# Editing a minibinder against a putative acetyltransferase from Rhodospirillales

Target sequence: MTETGITIAIEEKIAPEVKALLDASDAFFADLYPPESNHLVDVSALEAADVTFFVARISGRAVGCGGYLNKGQYGEIKRLFVGSEGRGRKVGRLLMQAIIDHAQQAKLPCLKLEMGPSQPEAEALYQSLGFAETGPFGDYREDPYSLFMEKTL

Starting binder: MKEFVRLENIPKSFADYIRDMDEILYDEEGFEAEVSFKENKETGKVEIIITKEAFDRIKRRLIIIR

Co-folded model of the target and the binder:
């Protein structure tokens, strides 16, 4: 799905400007999470066969990214980040919708995500797309720095 | 008395994000951030000194999942 001037597409190789977005997001995680709660996904893992990774571009420039890992019984959203240039242009919504649509076509029963606390703009976005608070999943444990959400597909 | 956060060895992409958000905070919230940048020309890394309030405003607007 595209809006005027914005494209959302799967990219199998992590382009240098996308790596720059991911580096910027990693710097925020160091502040948002204490070291013991940090669960960063390695960039090379985003090129794995069970990951579908989307990039949002405006005029060829990467302005946001995000994907999901197919775990069979659910998809886990990973490495979502909206760059500053993507603000005010619904890039986060477009990325999440692309993830939702792809996971539905893959017949996944639900999508799950972990996010840090104190991100009200992000939480409102996820809620507007039908995500609701849930408990830890997979290898996650209850953690005061983590909010878990899920959407039935 | 303002509280500051010092961020060291920051990649250029993060510093660029903070620069852009400084403008956005002004345009959308009327907030004048107090932020300075010092680039190490040999490594390309940046030191950022920013008020805690400005940094908190930026963090609240993040759309981010690790």
């Amino acid at each position: 799905m595209t809006e005027t001037g914005i494209t959302i597409a799967i990219e199998e190789k992590i382009a240098p400007e996308v790596k720059a977005l991911l580096d910027a997001s990693d710097a925020f995680f160091a502040d948002l999470y204490p070291p013991e709660s940090n669960h960063l996904v390695d960039v090379s893992a985003l090129e794995a066969a069970d990951v579908t990774f989307f990039v949002a571009r405006i005029s060829g420039r990467a302005v946001g990214c995000g994907g999901y890992l197919n775990k069979g019984q659910y998809g886990e959203i990973k490495r979502l980040f909206v760059g500053s240039e993507g603000r005010g242009r619904k890039v986060g919504r477009l990325l999440m919708q692309a993830i939702i649509d792809h996971a539905q076509q893959a017949k996944l029963p639900c999508l799950k995500l972990e996010m840090g606390p104190s991100q009200p703009e992000a939480e409102a976005l996820y809620q507007s797309l039908g995500f609701a608070e849930t408990g830890p999943f997979g290898d996650y444990r209850e953690d005061p720095y983590s909010l878990f959400m899920e959407k039935t597909l | 008395m303002k509280e500051f956060v010092r961020l060291e060895n920051i990649p250029k992409s993060f510093a660029d994000y903070i620069r852009d958000m400084d403008e956005i905070l002004y345009d959308e919230e009327g907030f004048e951030a107090e932020v300075s940048f010092k680039e190490n020309k040999e490594t390309g890394k940046v030191e950022i000194i920013i008020t805690k309030e400005a940094f908190d405003r930026i963090k609240r607007r993040l759309i981010i999942i690790r």

Every structure and outcome here is a model's prediction of the interface, not a laboratory measurement.

## R57K

Binder R57, in the second helix, has no lasting contact with the target. What does lysine do here?

Prediction: The edit is expected to make little difference. K57 keeps the positive charge and also stays clear of the target. A salt bridge from binder R61 to target E121 disappears at no evident cost. The starting design remains the running best.

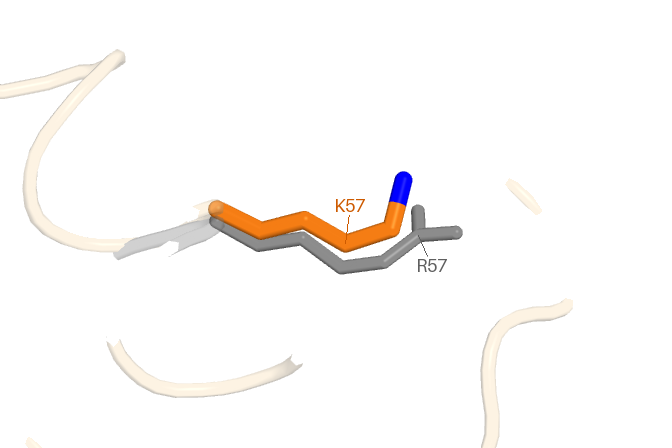
R57K, with the old side chain gray and the new one orange; target residues, blue in these close-ups, are too distant to appear. Dashes in these pictures mark polar contacts in a single prediction; the discussion ignores those that don't recur across predictions.

## F55W

Binder F55, in the same helix, rests against target F28 and D31. How does a larger ring fare?

Prediction: Tryptophan is expected to hurt, so F55 stays. W55 touches the same residues, but binder K59 loses target F28 and the R61 salt bridge goes. The extra bulk may disturb neighboring packing.

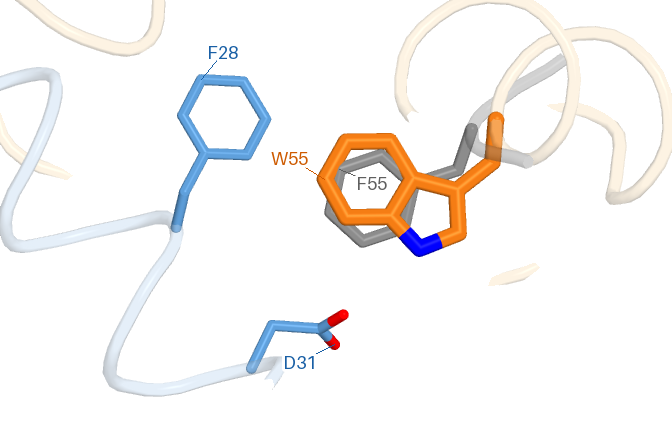
F55W beside target F28 and D31.

## K41E

Binder K41 sits in a loop without steady target contacts. Does reversing its charge matter?

Prediction: The effect is expected to be neutral, and the edit is not kept. E41 finds no partner either, which probably explains the indifference.

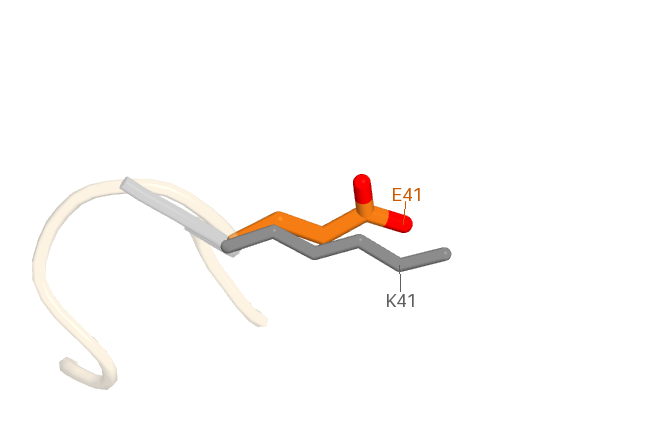
K41E, with no target residue near enough to draw.

## K59I

Binder K59, in the second helix, lies against target F28 and forms a salt bridge with target D31. What if it becomes isoleucine?

Prediction: This is expected to hurt, and lysine stays. I59 touches target F28 and L32 but cannot pair with D31. Binder F55 also loses F28, and R61 its salt bridge. Hydrophobic contact seems a poor trade for the charge pair.

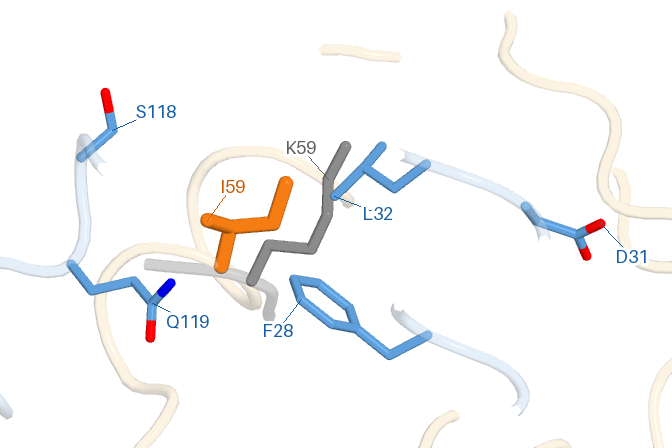
K59I near target F28, D31, L32, S118 and Q119.

## I64L

Binder I64, in the final strand, nestles among target S25, F28, F29 and F81. Is its isomer leucine interchangeable?

Prediction: The swap is expected to hurt and is dropped. L64 keeps those partners and adds a backbone hydrogen bond to target Q119, which binder L62 now touches too. The contacts don't explain the decline, though isoleucine's β-branched shape generally suits strands better.

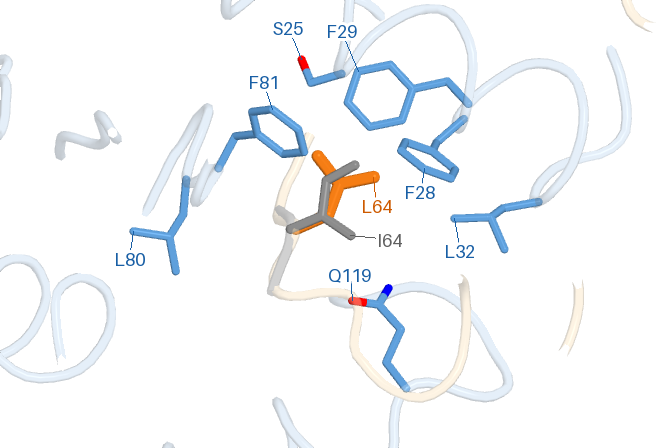
I64L among target S25, F28, F29, L32, L80, F81 and Q119.

## K59L

Binder K59 offers its hydrocarbon stem to target F28 and its charge to target D31. How does leucine, a good helix former, compare?

Prediction: Leucine is expected to hurt, leaving the running best unchanged. Like isoleucine, it touches target F28 and L32 and gives up D31. Binder P11 gains target A27, but F55 loses both partners and R61 its salt bridge. Together, the two variants suggest that position 59 needs its positive charge.

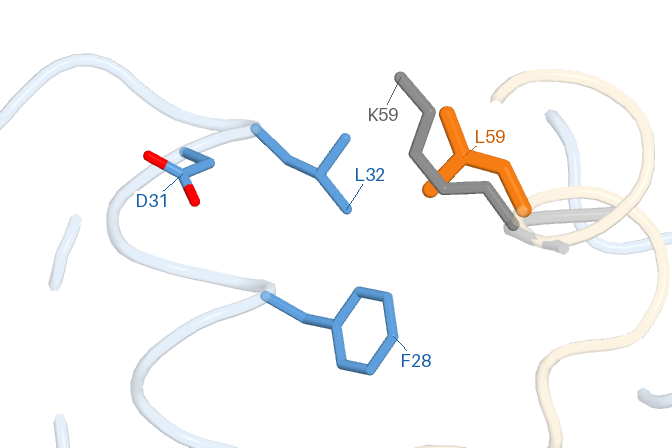
K59L beside target F28, D31 and L32.

## I10Q

Binder I10, in the loop before the first helix, makes no consistent target contact. What happens with polar glutamine?

Prediction: I10Q is expected to help, and this design becomes the running best. Q10 only grazes target A27. Binder P11 now rests on A27, while F55 loses target F28. The loop may settle more favorably, though these small shifts leave the cause uncertain.

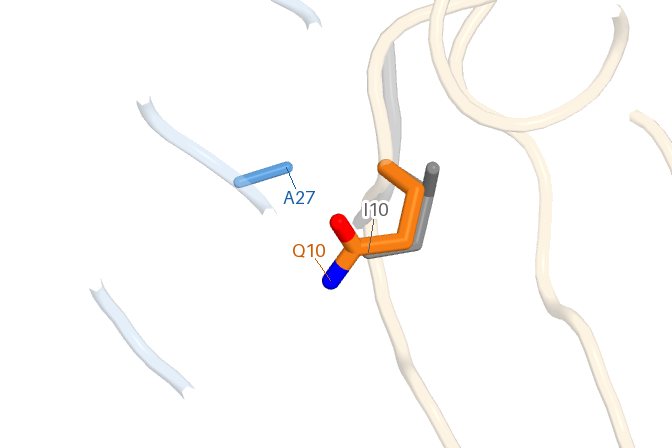
I10Q next to target A27.

## F55W with Q10 in place

In the running best, binder F55 touches only target D31. What does tryptophan do in this setting?

Prediction: It is again expected to hurt and is not carried forward. W55 reaches target F28 as well as D31, but binder P11 loses target A27. In both settings, the larger ring appears to cost contacts elsewhere.

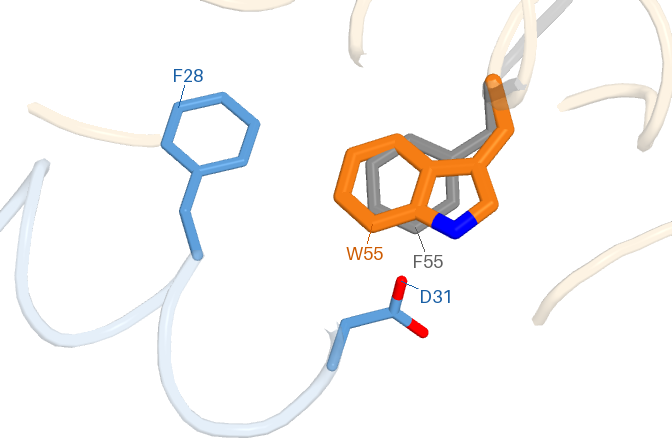
F55W beside target F28 and D31.

## E47S

Binder E47, in the third strand, has no stable contact with the target. Does a small, uncharged serine change anything?

Prediction: The edit is expected to help, and it joins I10Q in the running best. S47 does not engage the target either. Binder F55 regains target F28, and P11 loses target A27. The benefit is presumably indirect, as the contacts offer no clear explanation.

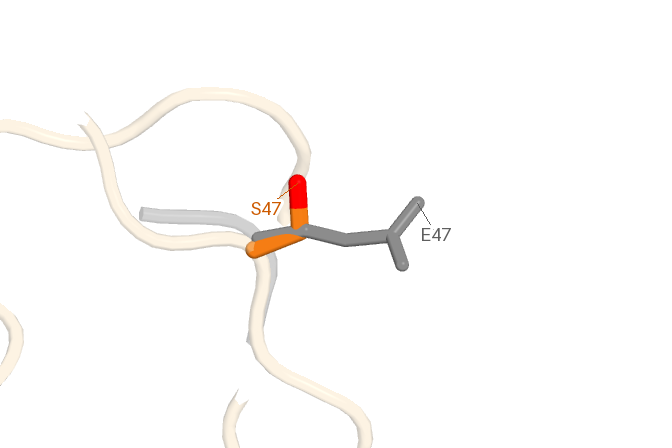
E47S, with no target residue within drawing range.

## F14N

Binder F14, in the first helix, covers target A24, A27 and F28. Can asparagine take its place?

Prediction: It is expected to hurt badly, so F14 stays. N14 touches only A24, hydrogen bonding to its backbone, and binder S13 loses its hydrogen bond to target A20. A small amide probably cannot replace an aromatic ring on this nonpolar helix face.

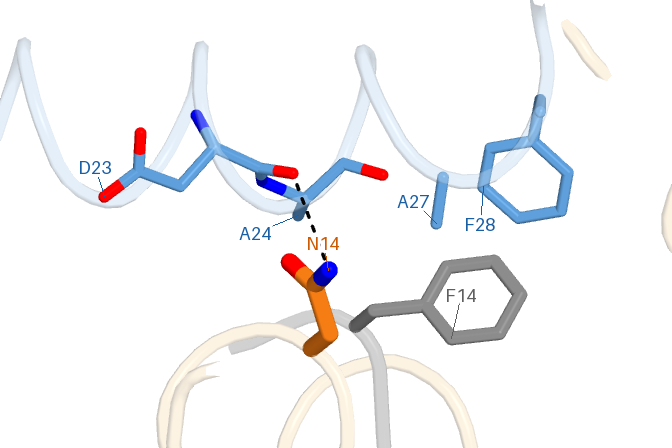
F14N facing target D23, A24, A27 and F28.

## S13G

Binder S13, also in the first helix, touches target A20 and hydrogen bonds to its backbone. What follows from removing the side chain?

Prediction: Glycine is expected to hurt and is set aside. G13 merely brushes target A20 and A24. The missing hydrogen bond and glycine's flexibility in a helix could both contribute.

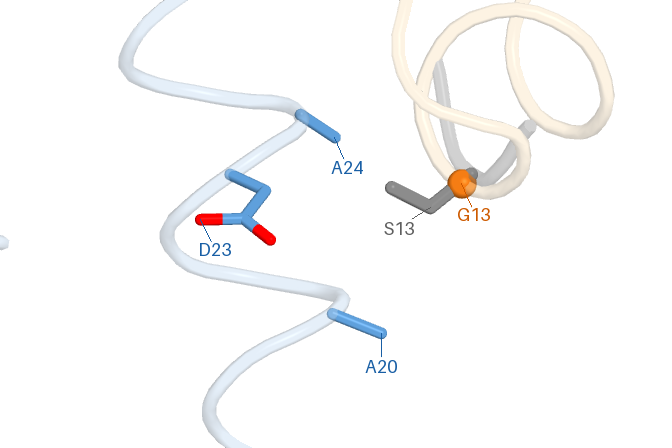
S13G near target A20, D23 and A24.

## R60M

Binder R60, in the second helix, leans on target P120. How does uncharged methionine compare?

Prediction: No real change is expected, and the running best keeps arginine. M60 still meets P120, and binder K59 picks up target F28. This contact seems to depend on a long side chain more than on charge.

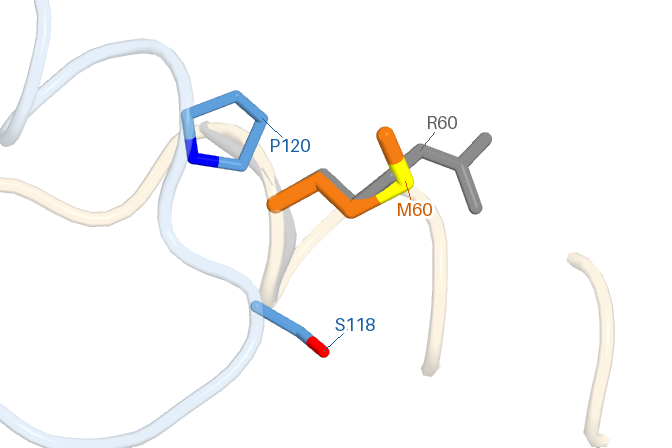
R60M beside target S118 and P120.

## R66P

Binder R66 ends the chain. It lies against target F29 and Y33, forms a salt bridge with E114, and hydrogen bonds to the backbones of S37 and R79. What does proline do here?

Prediction: The edit is expected to hurt severely and is discarded. The model cannot place this variant with confidence. Proline lacks arginine's reach, charge and backbone NH, so several interactions are probably lost at once.

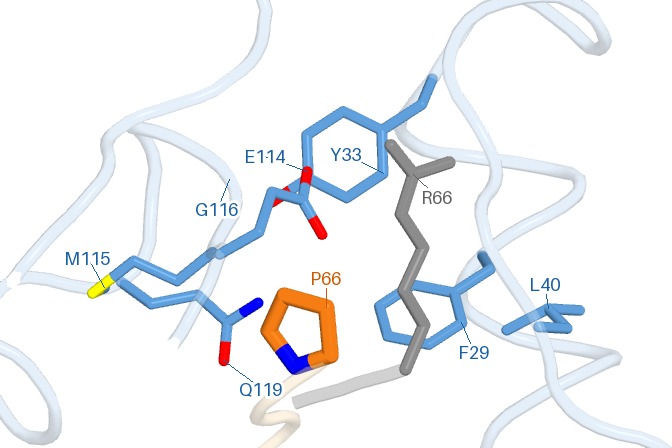
R66P with target F29, Y33, L40, E114, M115, G116 and Q119.

## P11L

Binder P11, just ahead of the first helix, touches target D23. How does leucine fare there?

Prediction: Leucine is expected to hurt a great deal, so proline remains. No reliable binding arrangement emerges. Proline's rigid ring may shape the turn that positions binder S13 and F14.

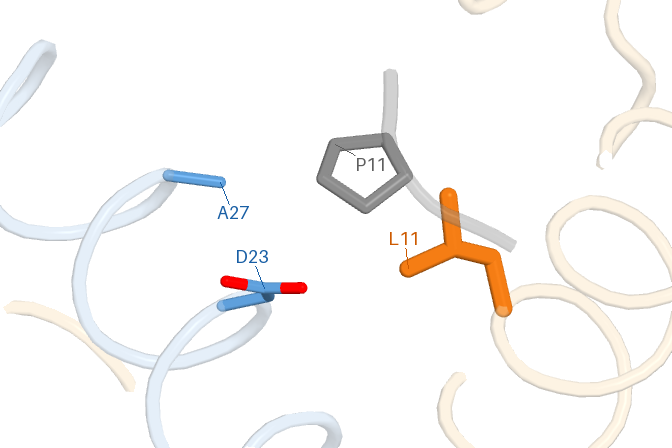
P11L laid onto the earlier design's pose, near target D23 and A27.

## I24V

Binder I24, in the first helix, sits against target R87. Does trimming it to valine matter?

Prediction: The designs are expected to perform about equally, and I24 is retained. V24 still reaches R87, suggesting that the extra carbon contributes little.

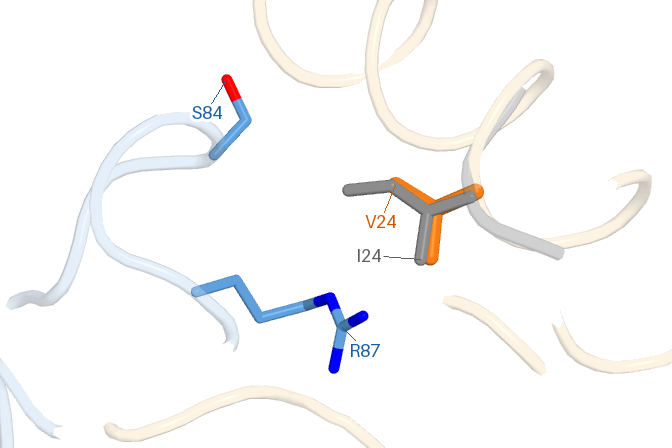
I24V near target S84 and R87.

## I58R

Binder I58, in the second helix, presses against target F28. What happens with arginine?

Prediction: This edit is expected to hurt sharply and is not adopted. The variant's placement on the target is uncertain. A long, charged side chain probably disrupts the hydrophobic cluster around F28.

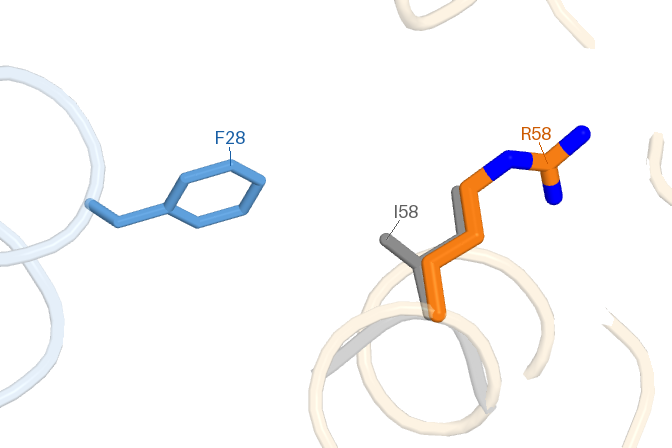
I58R laid onto the earlier design's pose, beside target F28.

## S13N

Binder S13 rests on target A20 and hydrogen bonds to its backbone. Can asparagine fill that role?

Prediction: S13N is expected to hurt, so serine stays. N13 preserves both interactions, but binder P11 loses target D23. Taken with the glycine variant, this suggests that the site needs both a hydrogen bond and a small side chain.

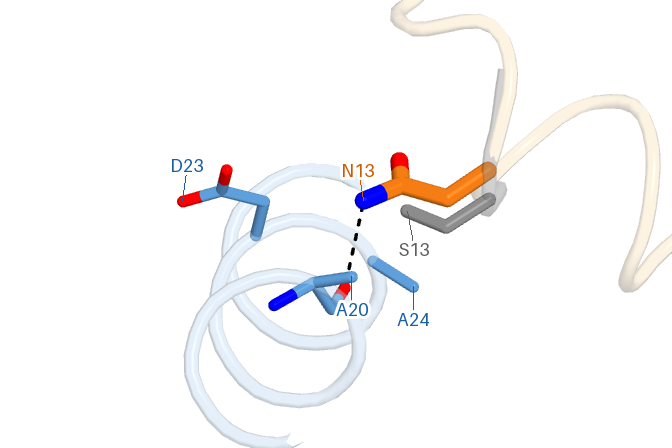
S13N near target A20, D23 and A24.

## The resulting design

The best design overall carries I10Q+E47S. It is expected to improve on the start, and its interface is modelled with confidence.

Final binder: MKEFVRLENQPKSFADYIRDMDEILYDEEGFEAEVSFKENKETGKVSIIITKEAFDRIKRRLIIIR

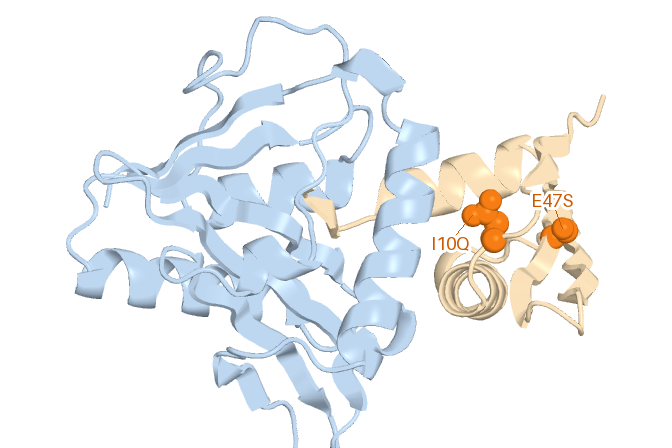
The final complex, with the target pale blue, the binder pale orange and the side chains changed from the start as orange spheres.

## What this target wants

The predictions favor a hydrophobic cluster around target F28, supplied by binder F14, Y17, I18, F55, I58, L62 and I64. They prefer phenylalanine to asparagine at 14 and to tryptophan at 55, and isoleucine to arginine at 58 and to leucine at 64.

In the models, the binder's final strand pairs with target R79, L80 and V82 through backbone hydrogen bonds, while binder I63 and I65, both untested, fill nonpolar sites. Favored charges are binder R66 opposite target E114 and binder K59 opposite target D31. Proline at 66 and hydrophobic replacements at 59 are best avoided.

At the start of the binder's first helix, the predictions favor rigid P11 and small, hydrogen-bonding S13. Binder positions 24, 41, 57 and 60 tolerate the substitutions tried. Both predicted gains, Q10 and S47, come from polar, uncharged residues that make little or no contact with the target and leave the central interactions in place.